# Swapping side chains on a minibinder for a Chamaesiphon protease

Our starting design was a helical minibinder of 63 residues, lying against the strands and nearby loops of a clan AA aspartic protease from an unclassified Chamaesiphon. Every structure and outcome here was computed, and none was measured at the bench.

The target, possibly a single domain of the protein: MTMFGRVNRSREAILKLVILGDENLKVAVDAVIDTGFNGDLILPLETISELGLKIQGYQKAILGDGTISQFQVYAATVIWDGARKLVEVNAATSGALIGMGLLEGYKLEVDSIPDGVVTIGVLEL

The starting binder: NKLNYSSEQIRLIADSLYEYASALGDEEFDIEDIDIDAVLDYFGDLTEEEAKELVEEVKKILQ

Co-folded model of the target and the binder:
Amino acid sequence: MTMFGRVNRSREAILKLVILGDENLKVAVDAVIDTGFNGDLILPLETISELGLKIQGYQKAILGDGTISQFQVYAATVIWDGARKLVEVNAATSGALIGMGLLEGYKLEVDSIPDGVVTIGVLEL
Amino acid sequence: NKLNYSSEQIRLIADSLYEYASALGDEEFDIEDIDIDAVLDYFGDLTEEEAKELVEEVKKILQ
């Protein structure tokens, strides 16, 4: 299946995602595709709270000043390529981001103009 | 004044709108009943006129 998104008029490649939470909760988000993010999905803390997402664990990161910080990692189910997929979620104060983890195995095509077409399809080898 | 999507791209849009409704649990959604509000919910940065044009393009490919 080919997922369809758009380049918005703020020069962001956007895909609409449905995210499943606790007790049949569902939220739709406009997620920006960010190939510079190597995880699966970033969600705003507000969205994580709204869906009742559960902490999956913690990750350590070395910050720009050399200090080590711990970040909570959540689990969520997204509708991806027409199917339910369990992914890791990092929390941020920003909007939702799709990372290279979710894109693994897919070809991303972006017509990099306002209203341009974004497609995500399974890589065929 | 179209958004200049090809017929194949319009088909992908129609499929995506159907899958979006299905993902939200709307089992009664029929793409033949697509309207401006459904398009604006999916593509929130479009104008009502652009959404209307997209509705018309989707309905053409269903004929």

The binder's first helix covered a largely nonpolar stretch, with Q9 on target V117, L12 and I13 on target F4, and Y20, A23 and L24 around target V18. Just before that helix, binder Y5 hydrogen-bonded to the backbone of target D115. Further along, binder F43 rested against target F4 and R6, while binder D45 and E50 formed salt bridges with target R6 and R9, respectively.

Each mutant was built on the best design so far, which we'll call the baseline, and compared with it.

## Q9N

With Q9N, predicted affinity rose. Glutamine in the first helix had touched target V117. Asparagine, the same amide on a shorter stem, touched target F4 as well, and binder L3 settled against target D115. The shorter side chain may have let this end of the binder sit more snugly. This mutant became the baseline.

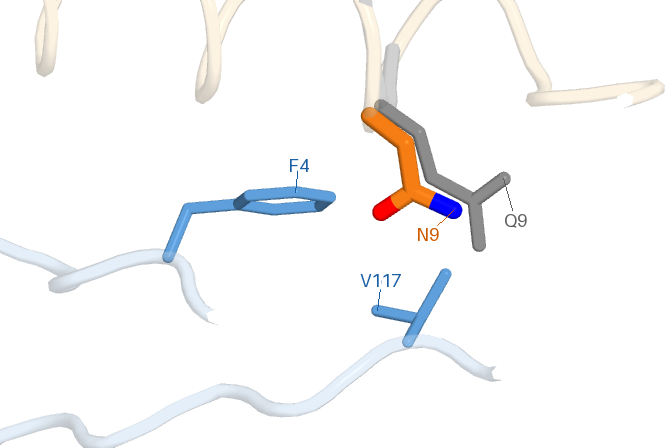
Q9N, with the old side chain in gray, the new one in orange, and target F4 and V117 in blue. These views use one predicted model apiece and draw its polar contacts as dashes; the description keeps to bonds found in a majority of the models.

## I13M and L24M

Swapping in I13M and L24M left the ranking about the same. Binder M13 lay on target F4 as isoleucine had, while binder M24 kept leucine's contact with target V18 and extended to target K26. These flexible nonpolar side chains seemed to be adequate substitutes, but neither was kept.

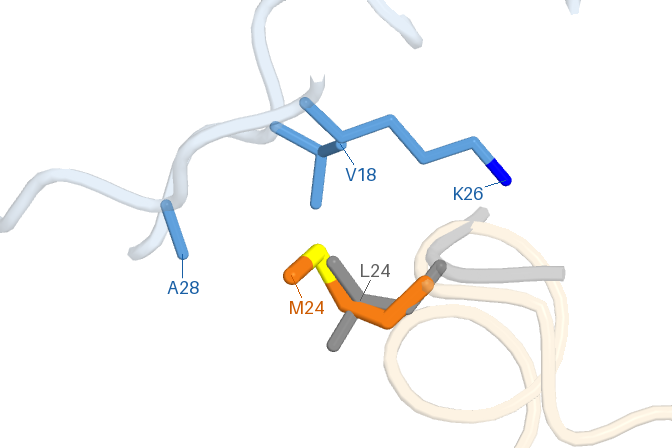
L24M beside target V18, K26 and A28.

## A23L and D45E

The mutant with A23L and D45E ranked far lower. Leucine retained alanine's contacts with target V18 and I79, and glutamate preserved the loop's salt bridge to target R6. Elsewhere, though, binder Y5 lost a hydrogen bond to that arginine and binder N9 left target F4. Added bulk at either site could have strained the fit.

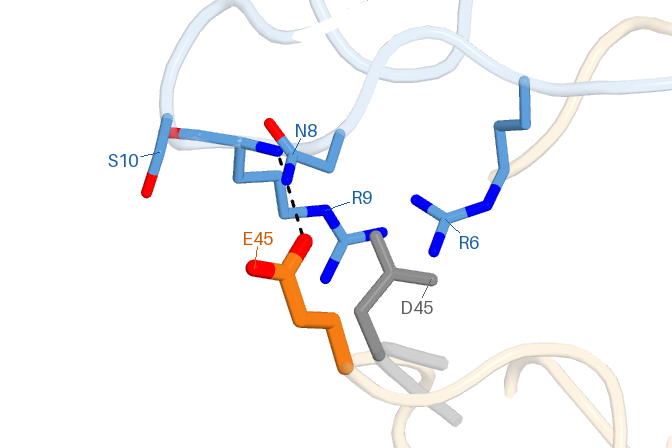
D45E among target R6, N8, R9 and S10.

## S6T

S6T made no real difference to predicted binding. Neither serine nor threonine at this loop position had a lasting contact with the target, which probably explains why an extra methyl group mattered so little. The baseline still carried only Q9N.

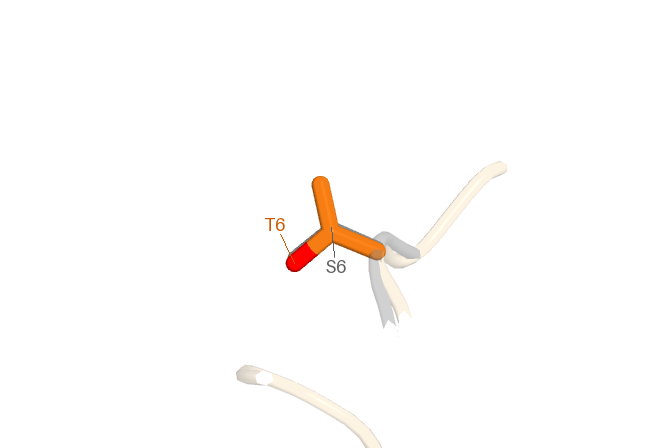
S6T, with no target residue near enough to draw.

## Y5S

The predicted effect of Y5S was negative. Tyrosine had reached from its loop to lie on target V117 and hydrogen-bond with target R6 and the backbone of target D115. Serine held none of these contacts. It offered a hydroxyl too, but apparently needed the length of the ring to deliver it.

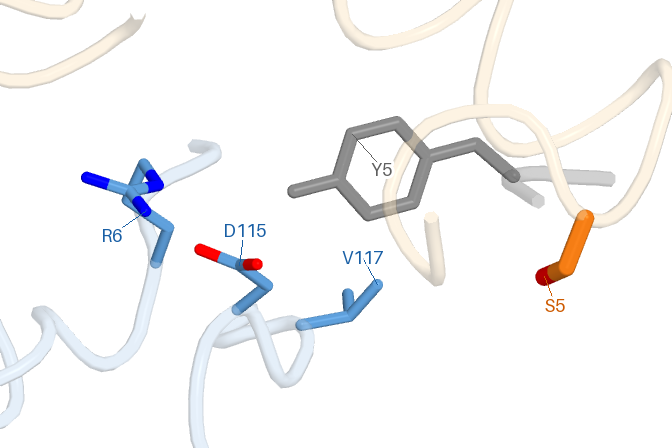
Y5S with target R6, D115 and V117.

## L12W

L12W was predicted to destabilize the complex greatly. Leucine in the first helix had nestled against target T2 and F4, whereas tryptophan met target T2 and T119. Binder N9 also lost target F4, and binder Y5 lost its bond to target D115. The large indole probably could not fit where leucine had, and disturbed its neighbors.

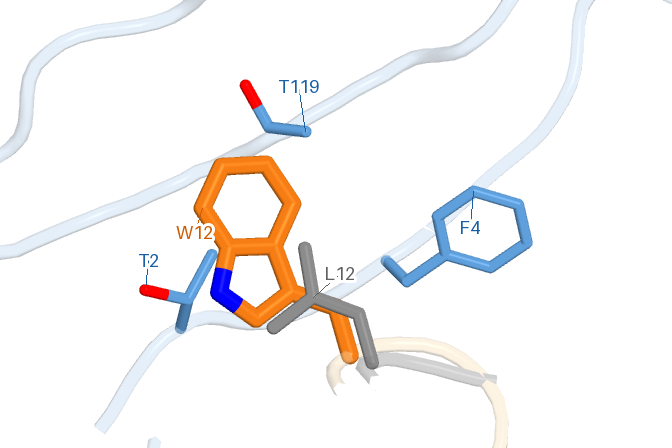
L12W near target T2, F4 and T119.

## I13V

After I13V, predicted affinity was essentially unchanged. Valine, one carbon smaller, still reached target F4, suggesting some latitude in the size of this nonpolar side chain. The baseline kept its isoleucine.

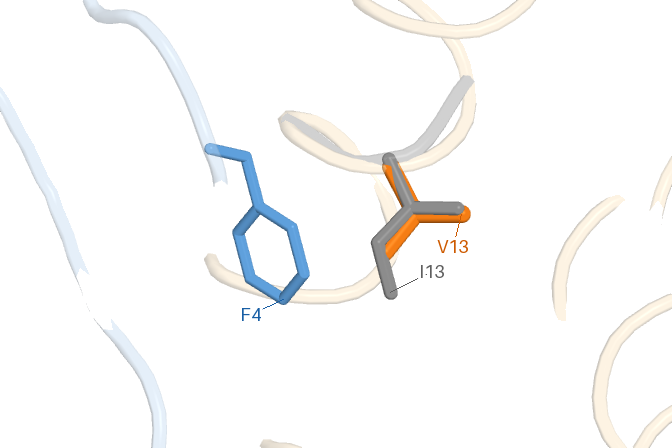
I13V next to target F4.

## L24M and G44S

The mutant combining L24M and G44S was predicted to bind more tightly. Methionine again added target K26 to the contact with target V18. In the loop after the second helix, where glycine had no steady partner, serine's hydroxyl hydrogen-bonded to target D30.

That bond is a tempting explanation, since L24M had brought no gain alongside I13M, but neither swap was tested alone. Both joined Q9N in the new baseline.

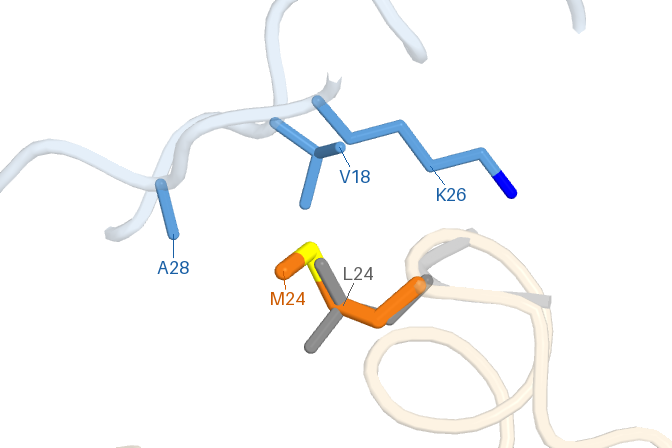
L24M with target V18, K26 and A28.

## I13W and E19A

Predicted affinity fell with I13W and E19A. Both first-helix positions kept their partners, target F4 and M1 respectively, although binder M24 slipped off target K26. Tryptophan's bulk or the missing charge may have been responsible, but the contacts gave no clear answer.

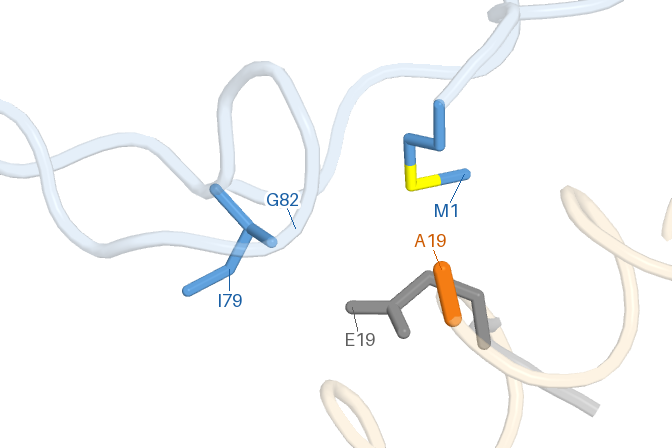
E19A near target M1, I79 and G82.

## L3D and F43I

Together, L3D and F43I ranked lower. Binder L3 had leaned on target D115, and aspartate lost that contact, perhaps through repulsion between the acids. Isoleucine still met target F4 and R6 as phenylalanine had, but neighboring binder Y42 lost its hydrogen bond to the backbone of target F4. Either loop swap could have carried the cost.

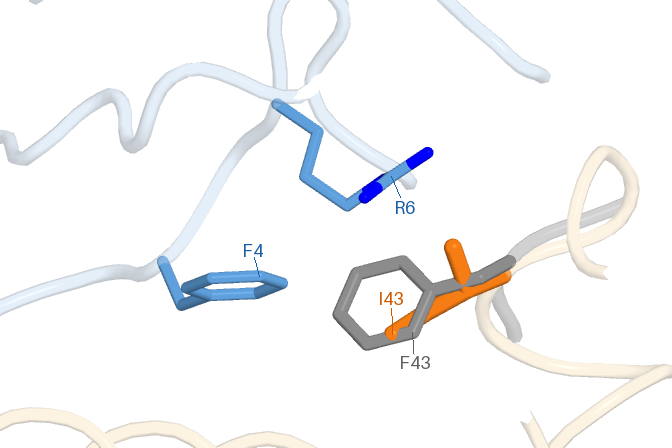
F43I beside target F4 and R6.

## Y20V

The Y20V mutant was predicted to bind more weakly. From the first helix, tyrosine had spanned target K16, V18 and A28, and valine fell short of that alanine. Binder A23 also lost target I79, and binder S44 its bond to target D30. A broad ring seemed better suited to covering these strands.

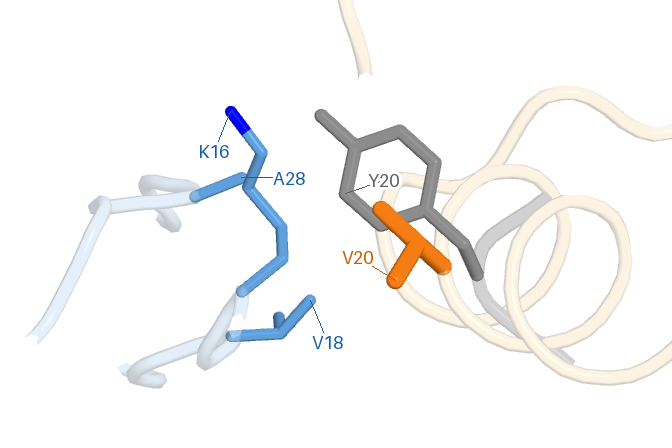
Y20V with target K16, V18 and A28.

## D41N and F43R

D41N with F43R had a strongly negative predicted effect. In the baseline, the backbone of binder D41 had bonded to target K16, and binder F43 had lain against target F4 and R6. The mutant could not be placed reliably, so its contacts were unknown. An arginine facing target R6 was plausibly unfavorable, though the swaps were not separated.

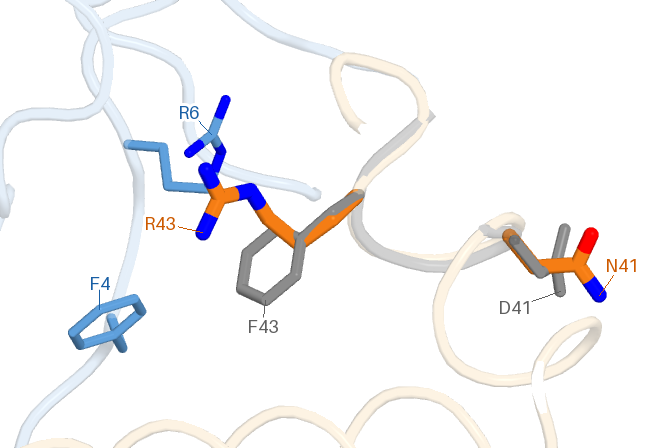
F43R and D41N laid onto the earlier design's pose, with target F4 and R6.

## Y5Q and N9D

With Y5Q and N9D, predicted affinity fell sharply. Glutamine kept none of tyrosine's contacts with target R6, D115 and V117. Aspartate only grazed target F4 and V117, where asparagine had rested, and the binder shifted position. Losing the ring and putting a charge beside a nonpolar patch may both have contributed.

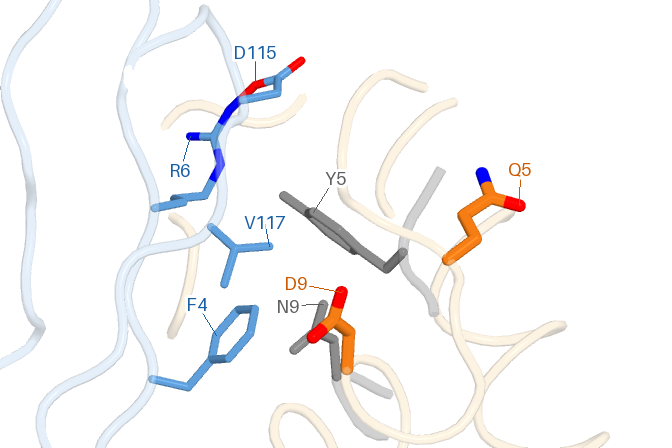
Y5Q and N9D among target F4, R6, D115 and V117.

## G25I and E50D

The pair G25I and E50D was predicted to destabilize the complex. The loop glycine had just brushed target K26, and isoleucine found no steady partner. In the third helix, aspartate lost glutamate's salt bridge to target R9, presumably for lack of reach. A new bridge from binder D26 to target K26 was evidently not enough to compensate.

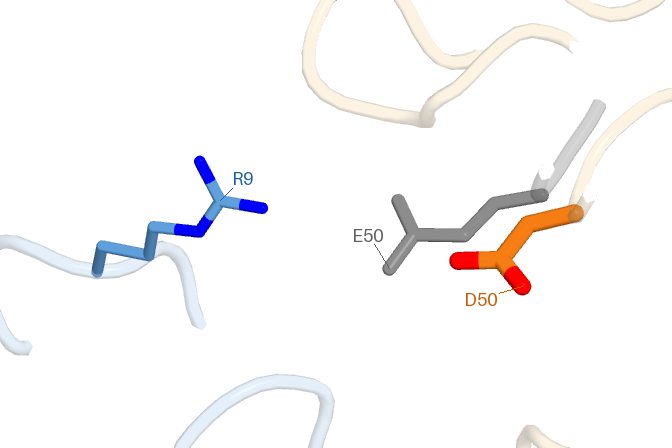
E50D with target R9.

## F43Y

F43Y ranked far below the baseline. The ring still sat against target F4 and R6, but the flanking hydrogen bonds disappeared: binder Y42 to the backbone of target F4, and binder S44 to target D30. As only a hydroxyl had been added, the site seemed unable to take that polar group without disturbing the loop.

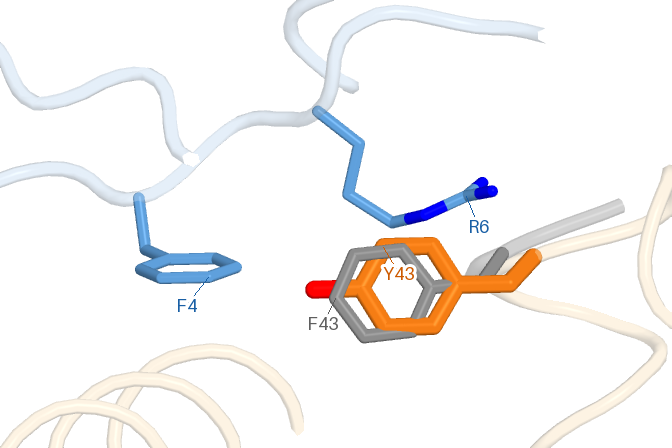
F43Y next to target F4 and R6.

## A23L and F43D

Combining A23L and F43D gave a mutant predicted to bind far more weakly. Alanine had fitted against target V18 and I79, and phenylalanine against target F4 and R6, but no trustworthy arrangement emerged for their replacements. Crowding at the first site and loss of the aromatic surface at the second were both possible causes.

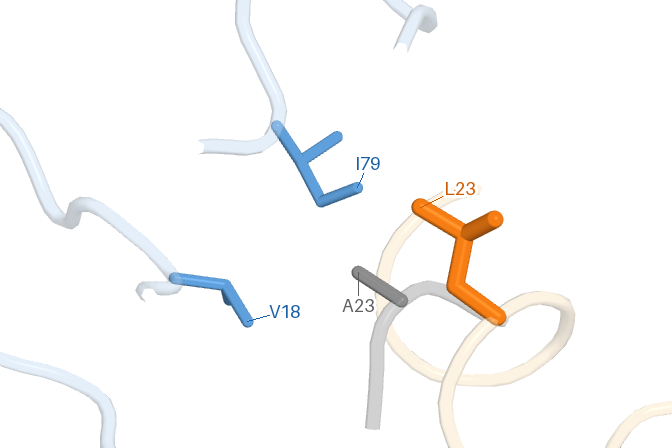
A23L laid onto the earlier design's pose, with target V18 and I79.

## Y5M

For Y5M, the predicted effect was strongly negative. Methionine touched target F4 instead of target V117 and made neither of tyrosine's hydrogen bonds, to target R6 and D115. Binder M24 also lost target K26. Nonpolar bulk alone apparently could not replace a ring tipped with a hydroxyl.

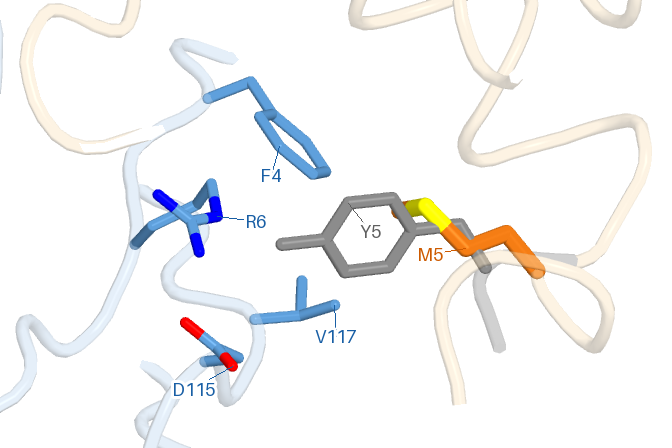
Y5M near target F4, R6, D115 and V117.

## L46M and E50F

The L46M and E50F mutant ranked lower. Methionine preserved the loop's contact with target R6, while phenylalanine traded the salt bridge with target R9 for a contact with target D115. Binder Y5 also lost its bond to target R6. This again suggested a role for glutamate, although again it had not been changed alone.

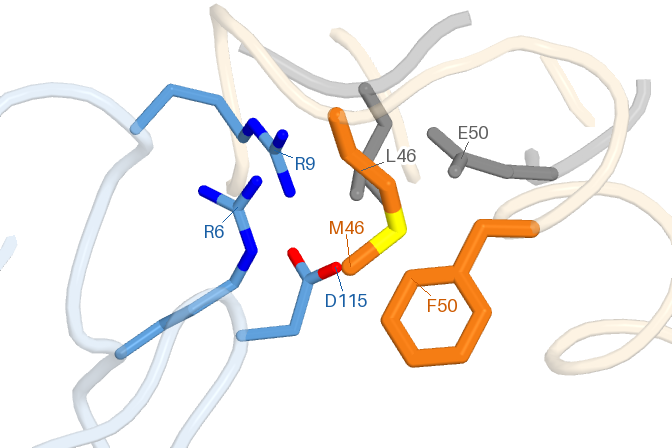
L46M and E50F among target R6, R9 and D115.

## Y5E

Y5E lowered predicted affinity. Glutamate lost tyrosine's hold on target R6, D115 and V117, and binder N9 came away from that valine. An acid might have paired with the arginine, but no steady bridge formed, perhaps because target D115 was nearby. The contacts did not explain why methionine had fared worse than glutamate or serine.

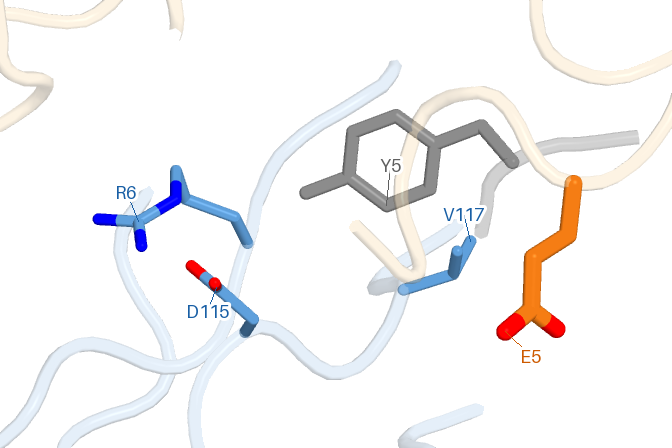
Y5E beside target R6, D115 and V117.

## The design with Q9N, L24M and G44S

The best design overall carried Q9N, L24M and G44S. It ranked far higher than the start, and its interface was predicted with confidence.

Its sequence: NKLNYSSENIRLIADSLYEYASAMGDEEFDIEDIDIDAVLDYFSDLTEEEAKELVEEVKKILQ

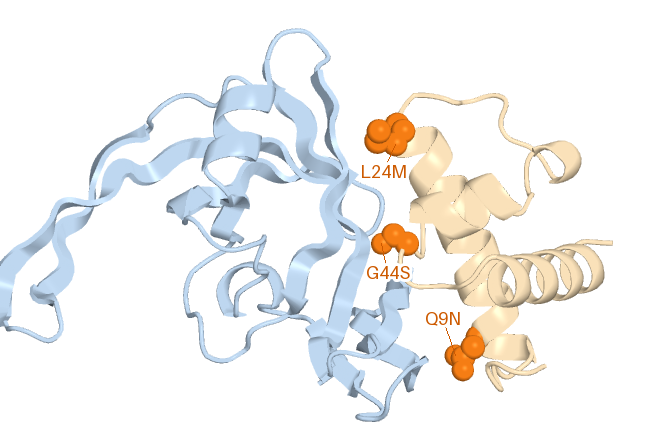
The final complex, with the target in pale blue, the binder in pale orange, and the side chains that differ from the start as orange spheres.

So what did this target want? The predictions most clearly favored tyrosine at binder position 5, to link target R6, D115 and V117, and leucine at 12 and phenylalanine at 43, to cover target F4. They also preferred tyrosine to valine at binder position 20, across target K16, V18 and A28, and asparagine to glutamine at binder position 9. Binder position 13 accepted a modest nonpolar side chain.

The evidence from paired swaps was less direct. It favored methionine at binder position 24 together with serine at 44, the latter bonding to target D30. It also supported keeping a small alanine at binder position 23 and, at 50, a glutamate long enough to reach target R9.

The predictions argued against removing the ring at binder position 5 or 20, enlarging 12 to tryptophan, or putting a charge or even a hydroxyl on 43. They favored a binder that kept its close-fitting aromatic and nonpolar contacts and made modest adjustments around them.